The binder covers a patch of Ferredoxin-2 from Aphanothece sacrum that is made mostly of loops. One is rich in serine and cysteine, and its neighbour presents an alanine and a phenylalanine.

Target sequence: ATYKVTLINEEEGINAILEVADDQTILDAGEEAGLDLPSSCRAGSCSTCAGKLVSGAAPNQDDQAFLDDDQLAAGWVMTCVAYPTGDCTIMTHQESEVL

Starting design, an 81-residue minibinder: DYKKYIRRAFAKLKGDKLTIILEDKYGNEYIYEFDKNTSVKEIIDFIIMLIEMYLFTENEDFKSQLRSLIIILLRFLKKIQ

This is the structural model for those sequences.
Amino acid sequence: ATYKVTLINEEEGINAILEVADDQTILDAGEEAGLDLPSSCRAGSCSTCAGKLVSGAAPNQDDQAFLDDDQLAAGWVMTCVAYPTGDCTIMTHQESEVL
Amino acid sequence: DYKKYIRRAFAKLKGDKLTIILEDKYGNEYIYEFDKNTSVKEIIDFIIMLIEMYLFTENEDFKSQLRSLIIILLRFLKKIQ
């Protein structure tokens, strides 16, 4: 299935609506669309790619190793290992906020 | 000494098993596993090694990876006590 994933960040000038397959990471989809998104480990164990779910369906991020349960419940998303499960909006460039 | 060639570090967490992978510039992987039976000393010694690598690398991406692994290991240490 393919879902509408909206990536936003006012300070970075990002407001992009993406069609993201449920087997494609949100980070990869953003990069394919030409967005300059922060990344480092690309394996779910560092905070560099962190985003925040603003609205919509929480992505599947079973492979992430950085966020604890409280952070997951608060809507933090490791975009490098996050796969959409429905339409959603995610604020990018949130590393400083998750730390 | 393979540690000076490490350029990427990441972790996988499955259940109570934490796996840390260090990858050198040649693509070799060095794998370290931690679980509830791992001694506190072993975990601390590994954290010290990560801190040493953090302090001496100039690569900001690698620094970010190392910092995150230290956080993960500290949380893991608290969890298994």

The binder meets this surface with its first strand and second helix. All structures and binding effects described here are computed rather than measured. Each variant is made from, and compared with, the best design so far, called the working design.

## Variant 1

Binder Leu13 rests against target Ala65, and binder Ile72 against Ser45, Ala65 and Phe66. If L13Y and I72V are applied, predicted binding stays about level, and neither is kept. Tyr13 still meets Ala65, while the shorter Val72 reaches only Phe66, so some trimming here appears tolerable.

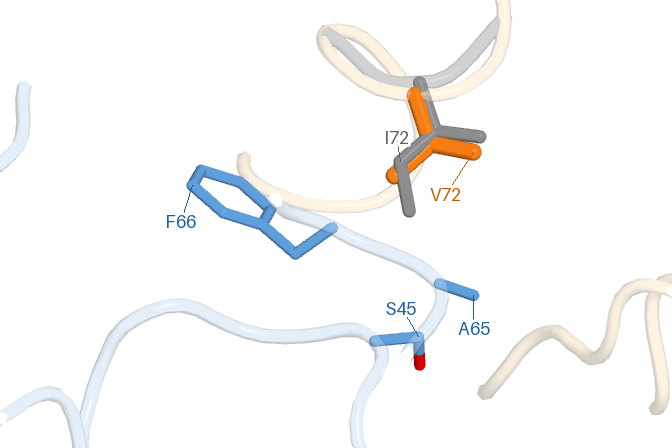
I72V beside target Ser45, Ala65 and Phe66, with the old side chain gray, the new one orange and target residues blue. The close-ups each come from a single predicted structure, whose polar contacts are dashed; the text goes by what most predictions agree on, which may be fewer bonds.

## Variant 2

R7V and Y26F alter a strand residue and a loop residue, neither in steady contact with the target. Once both are made, binding is expected to stay near that of the working design, which stands. The new side chains also stay clear. Elsewhere, binder Ser64 gains a hydrogen bond to target Glu95, and binder Arg75 loses one to target Gln71.

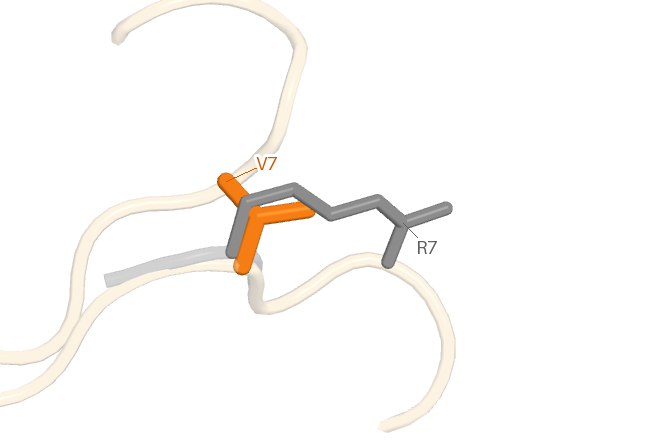
R7V, with no target residue near enough to draw.

## Variant 3

Binder Arg8 hydrogen-bonds to the backbone of target Cys41, and Leu13 touches target Ala65. As for R8Y with L13K, the prediction is much the same binding, and the pair is set aside. Tyr8 keeps the bond and also lies against Cys41, while Lys13 still touches Ala65, plausibly through its aliphatic stem. Binder Arg75 again loses its bond to Gln71.

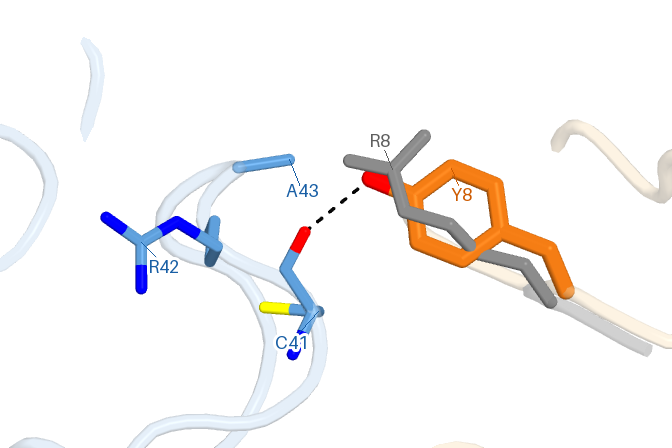
R8Y beside target Cys41, Arg42 and Ala43.

## Variant 4

R8M replaces the arginine bonded to target Cys41. S68K replaces a helix serine that nestles against target Cys46 and Phe66 and hydrogen-bonds to the Ser47 backbone. If both are applied, predicted binding falls sharply, and they are dropped. The complex cannot be modelled reliably. Lysine may be too long for the serine's niche, and methionine lacks a side-chain hydrogen-bond donor, so either could be responsible.

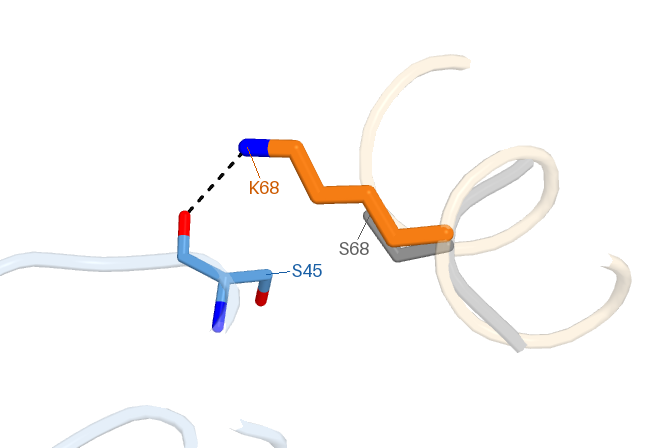
S68K near target Ser45, with the old binder laid onto the new pose.

## Variant 5

This variant combines Y5S, R8Y, F10R and F62L. Binder Arg8 bonds to target Cys41 and Phe10 leans on target Ala43, while Tyr5 and Phe62 make no lasting contact. Once all four are made, binding is expected to increase, and this becomes the working design.

Tyr8 both bonds to the Cys41 backbone and lies against that residue, a double role suited to a ring bearing a hydroxyl. Arg10 takes over the Ala43 contact, and Ser5 and Leu62 stay off the target. No single mutation can be credited.

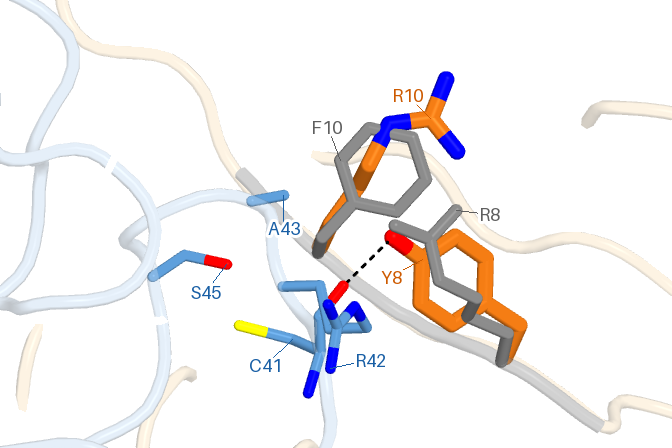
R8Y and F10R beside target Cys41, Arg42, Ala43 and Ser45.

## Variant 6

In the working design, Arg67 forms a salt bridge with target Glu95, and Leu62 has no target partner. For L62F with R67K, the prediction is much looser binding, so neither is retained. Lys67 loses the bridge and only grazes target Leu99, Phe62 stays off the target, and binder Arg75 releases Gln71. New contacts, including a salt bridge from binder Lys14 to target Asp63, do not compensate. Arginine's reach may matter beyond its charge, or Leu62 may seat the helix better.

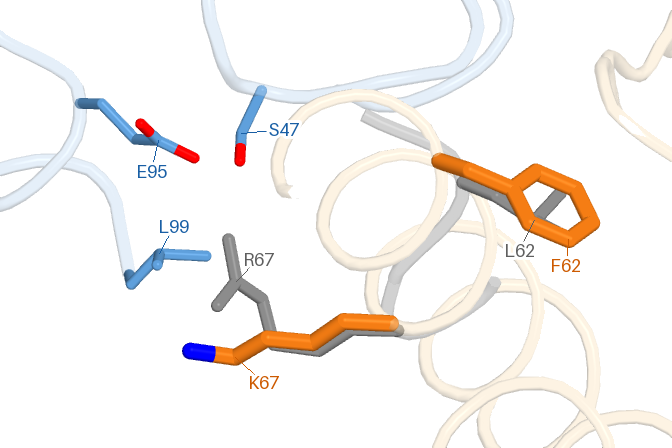
R67K and L62F with target Ser47, Glu95 and Leu99.

## Variant 7

Binder Asp61 hydrogen-bonds through its backbone to target Ser40, and Ser64 bonds to target Thr48. If D61Q and S64A are applied, predicted binding stays roughly flat, leaving the working design unchanged. Gln61 keeps the backbone bond and adds one to the backbone of target Ser39, while Ala64 merely brushes Ser40, Cys46 and Thr48. Gains and losses may cancel. Binder Arg75 loses Gln71 here too, suggesting that this bond is dispensable.

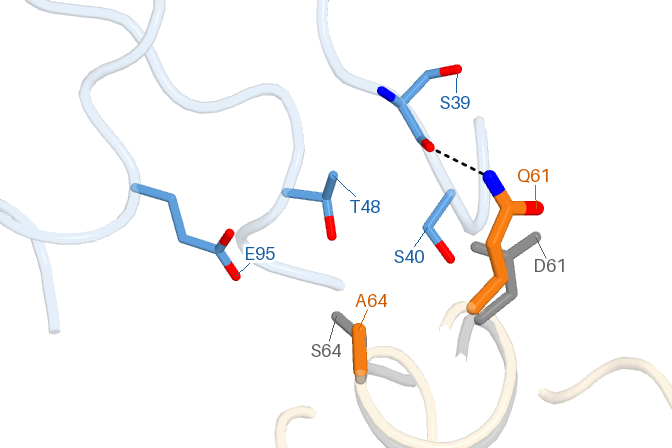
S64A and D61Q with target Ser39, Ser40, Thr48 and Glu95.

## Variant 8

A9L enlarges a strand residue that just reaches target Cys41 and Ser45, and R67S removes the partner of target Glu95. Once both are made, binding is expected to decrease steeply, and the variant is discarded. No dependable arrangement of the complex emerges. Leucine may crowd the target loop, and serine cannot form the salt bridge.

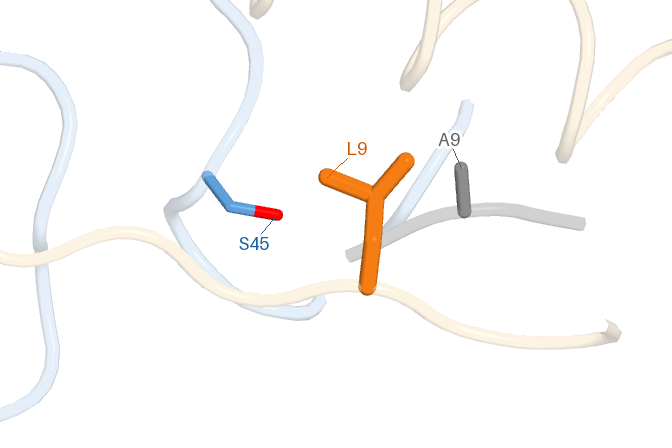
A9L beside target Ser45.

## Variant 9

Y8R and R10F restore the starting residues where Tyr8 meets target Cys41 and Arg10 meets target Ala43. With this reversal, the binder is predicted to hold more loosely, so Tyr8 and Arg10 stay. Arg8 keeps the hydrogen bond without the tyrosine's packing, and Phe10 still touches Ala43. In the binder's helix, Ser68, Ile71 and Arg75 lose contacts with target Ser47, Phe66 and Gln71, respectively. The Tyr8 and Arg10 pair therefore seems to contribute, perhaps by settling the helix as well as the strand.

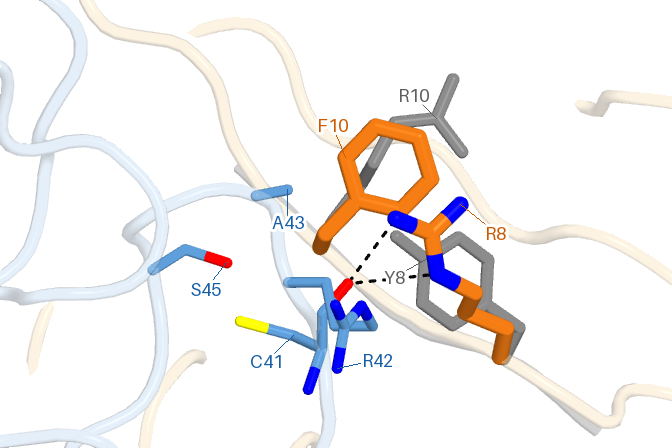
Y8R and R10F beside target Cys41, Arg42, Ala43 and Ser45.

## Variant 10

Neither Arg7 nor Phe56, in the binder's first helix, steadily touches the target. If R7V and F56M are applied, predicted binding goes up, and both join the working design. The replacements also lack target partners, so contacts do not explain the gain. R7V appeared in a neutral variant earlier, but its companion and background differed, so the credit remains unassigned.

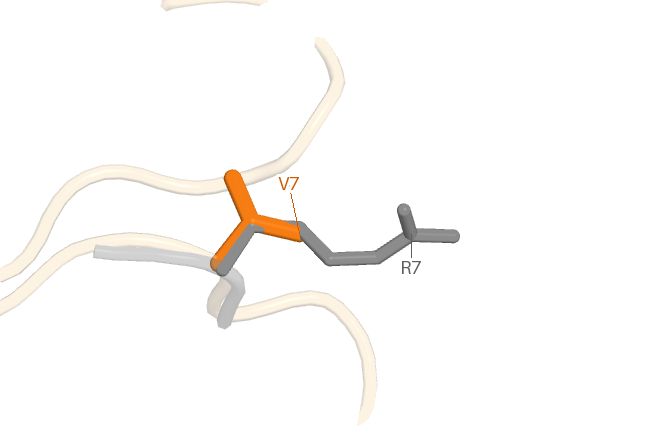
R7V, with no target residue within drawing distance.

## Variant 11

L13K changes the residue resting on target Ala65, and Y30H changes a third-strand residue outside the interface. Once both are made, binding is expected to increase, and they are carried forward. Lys13 preserves the Ala65 contact, and His30 makes none, leaving the reason unclear. Leucine, tyrosine and lysine all reach Ala65, which suggests that this contact is undemanding.

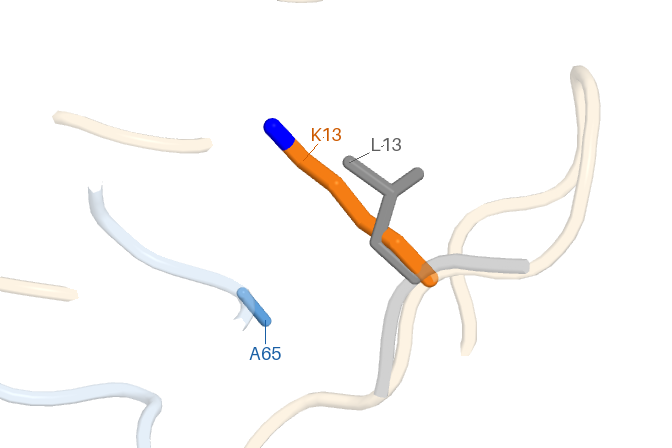
L13K beside target Ala65.

## Variant 12

Binder Ser64 hydrogen-bonds to target Thr48, and Ile71 lies against target Phe66. As for S64W with I71W, the prediction is far looser binding, and both are rejected. The binder can no longer be placed with confidence. Two bulky rings on the contact face probably hold the helix away from the loops, though either might suffice.

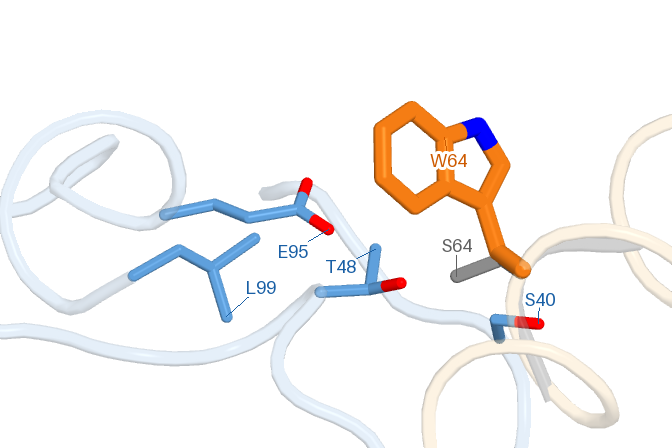
S64W with target Ser40, Thr48, Glu95 and Leu99.

## Variant 13

A9M and K13S alter strand residues that skim target Cys41 and Ser45 and touch Ala65, respectively. R67N replaces the partner of target Glu95, and I72N a side chain lying on target Ser45 and Phe66. If all four are applied, predicted binding drops heavily, and none is kept. The modelled placement is too uncertain to read. Crowding at position 9, a missing salt bridge and a polar group against Phe66 are all plausible causes.

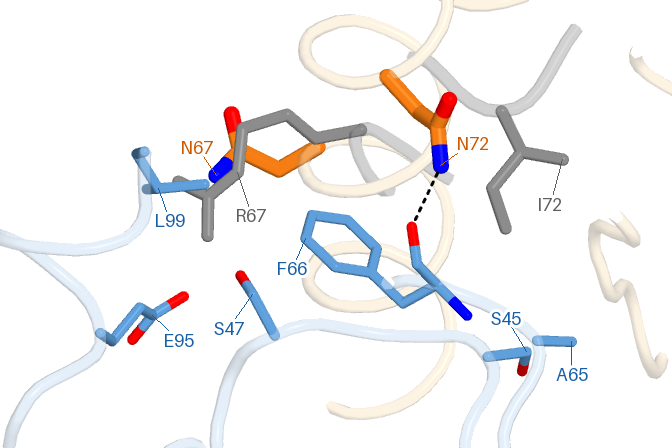
I72N and R67N with target Ser45, Ser47, Ala65, Phe66, Glu95 and Leu99.

## Variant 14

Here the mutations are A11S, K13F, D61S and I72W. Binder Ala11 and Asp61 bond through their backbones to target Ser45 and Ser40, respectively, while Lys13 touches Ala65 and Ile72 covers Ser45 and Phe66. Once these are made, binding is expected to fall far below that of the working design, which stands. There is no trustworthy geometry to inspect. Tryptophan may overfill a site where isoleucine and valine fit, but its effect is not isolated.

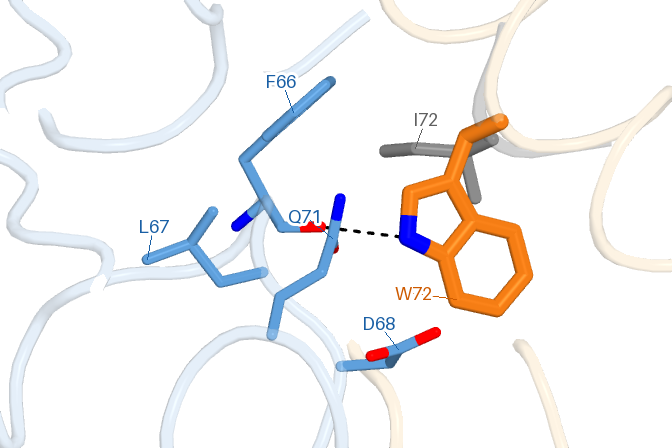
I72W near target Phe66, Leu67, Asp68 and Gln71, with the old binder superimposed on the new pose.

## Variant 15

Binder Arg10 lies against target Ala43, and the Asp61 backbone bonds to target Ser40. For R10L with D61L, the prediction is much weaker binding, and the pair is abandoned. Both contacts survive, and Leu61 adds packing against Ser40, while binder Ser64 switches its hydrogen bond from Thr48 to Ser40. These modest shifts hardly explain the loss, although leucines may suit this polar loop poorly.

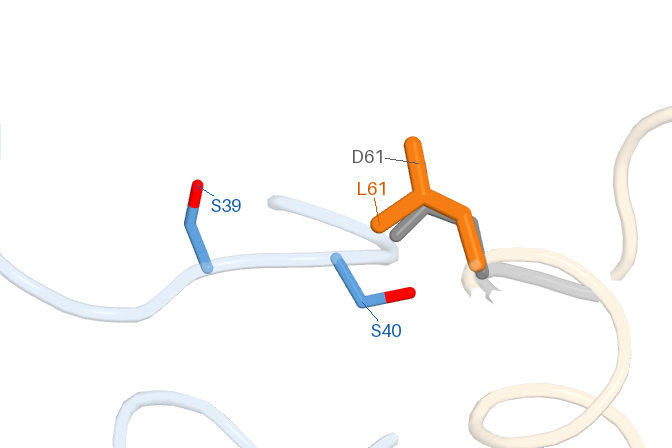
D61L beside target Ser39 and Ser40.

## Variant 16

This variant carries A9Q, D61T, I71L and R75M. Binder Ala9 skims target Cys41 and Ser45, Asp61 bonds to Ser40, Ile71 meets Phe66, and Arg75 bonds to Gln71 and the Phe66 backbone. If all four are applied, predicted binding goes down sharply, and none is adopted. No reliable model of the complex results. Glutamine may crowd the loop, and methionine cannot reproduce arginine's hydrogen bonds, but the causes cannot be separated.

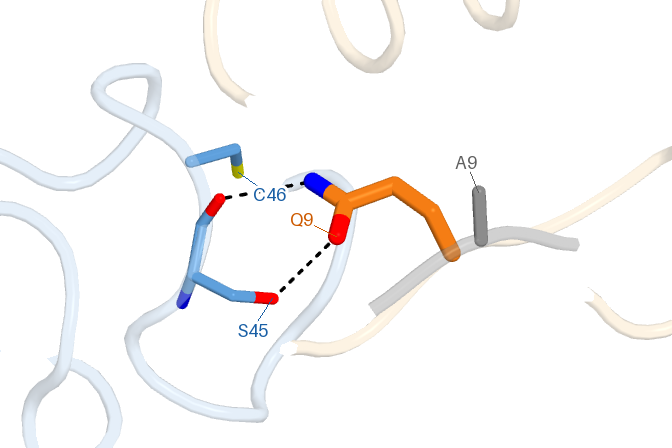
A9Q beside target Ser45 and Cys46.

## What the target asks of a binder

The best design overall is variant 11, which carries Y5S, R7V, R8Y, F10R, L13K, Y30H, F56M and F62L and is predicted to bind far better than the start.

Final sequence: DYKKSIVYARAKKKGDKLTIILEDKYGNEHIYEFDKNTSVKEIIDFIIMLIEMYLMTENEDLKSQLRSLIIILLRFLKKIQ

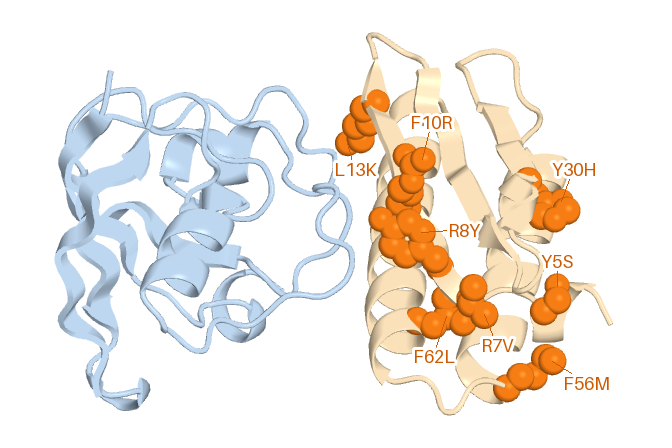
The whole final complex, with the target pale blue, the binder pale orange and side chains that differ from the start as orange spheres.

On the binder's strand, the predictions favor Tyr8 and Arg10 together, facing target Cys41 and Ala43. Ala11 supplies a backbone bond to target Ser45, and position 13 accepts several sizeable side chains against target Ala65.

On the helix, they favor small residues at 64 and 68, next to target Thr48 and Cys46, and polar ones at 61 and 65, next to target Ser40, although Gln65 itself is never varied. Aliphatic Ile71 and Ile72 cover target Phe66, Arg75 bonds to its backbone, and Arg67 pairs with target Glu95. Positions outside the interface also deserve attention, since every improved variant changes at least one.

The predictions argue against enlarging Ala9, adding bulk at 64, 68, 71 or 72, replacing Arg67, or placing leucine at both 10 and 61. Each warning rests on mutations made in combination, so it marks a risk without establishing a single cause.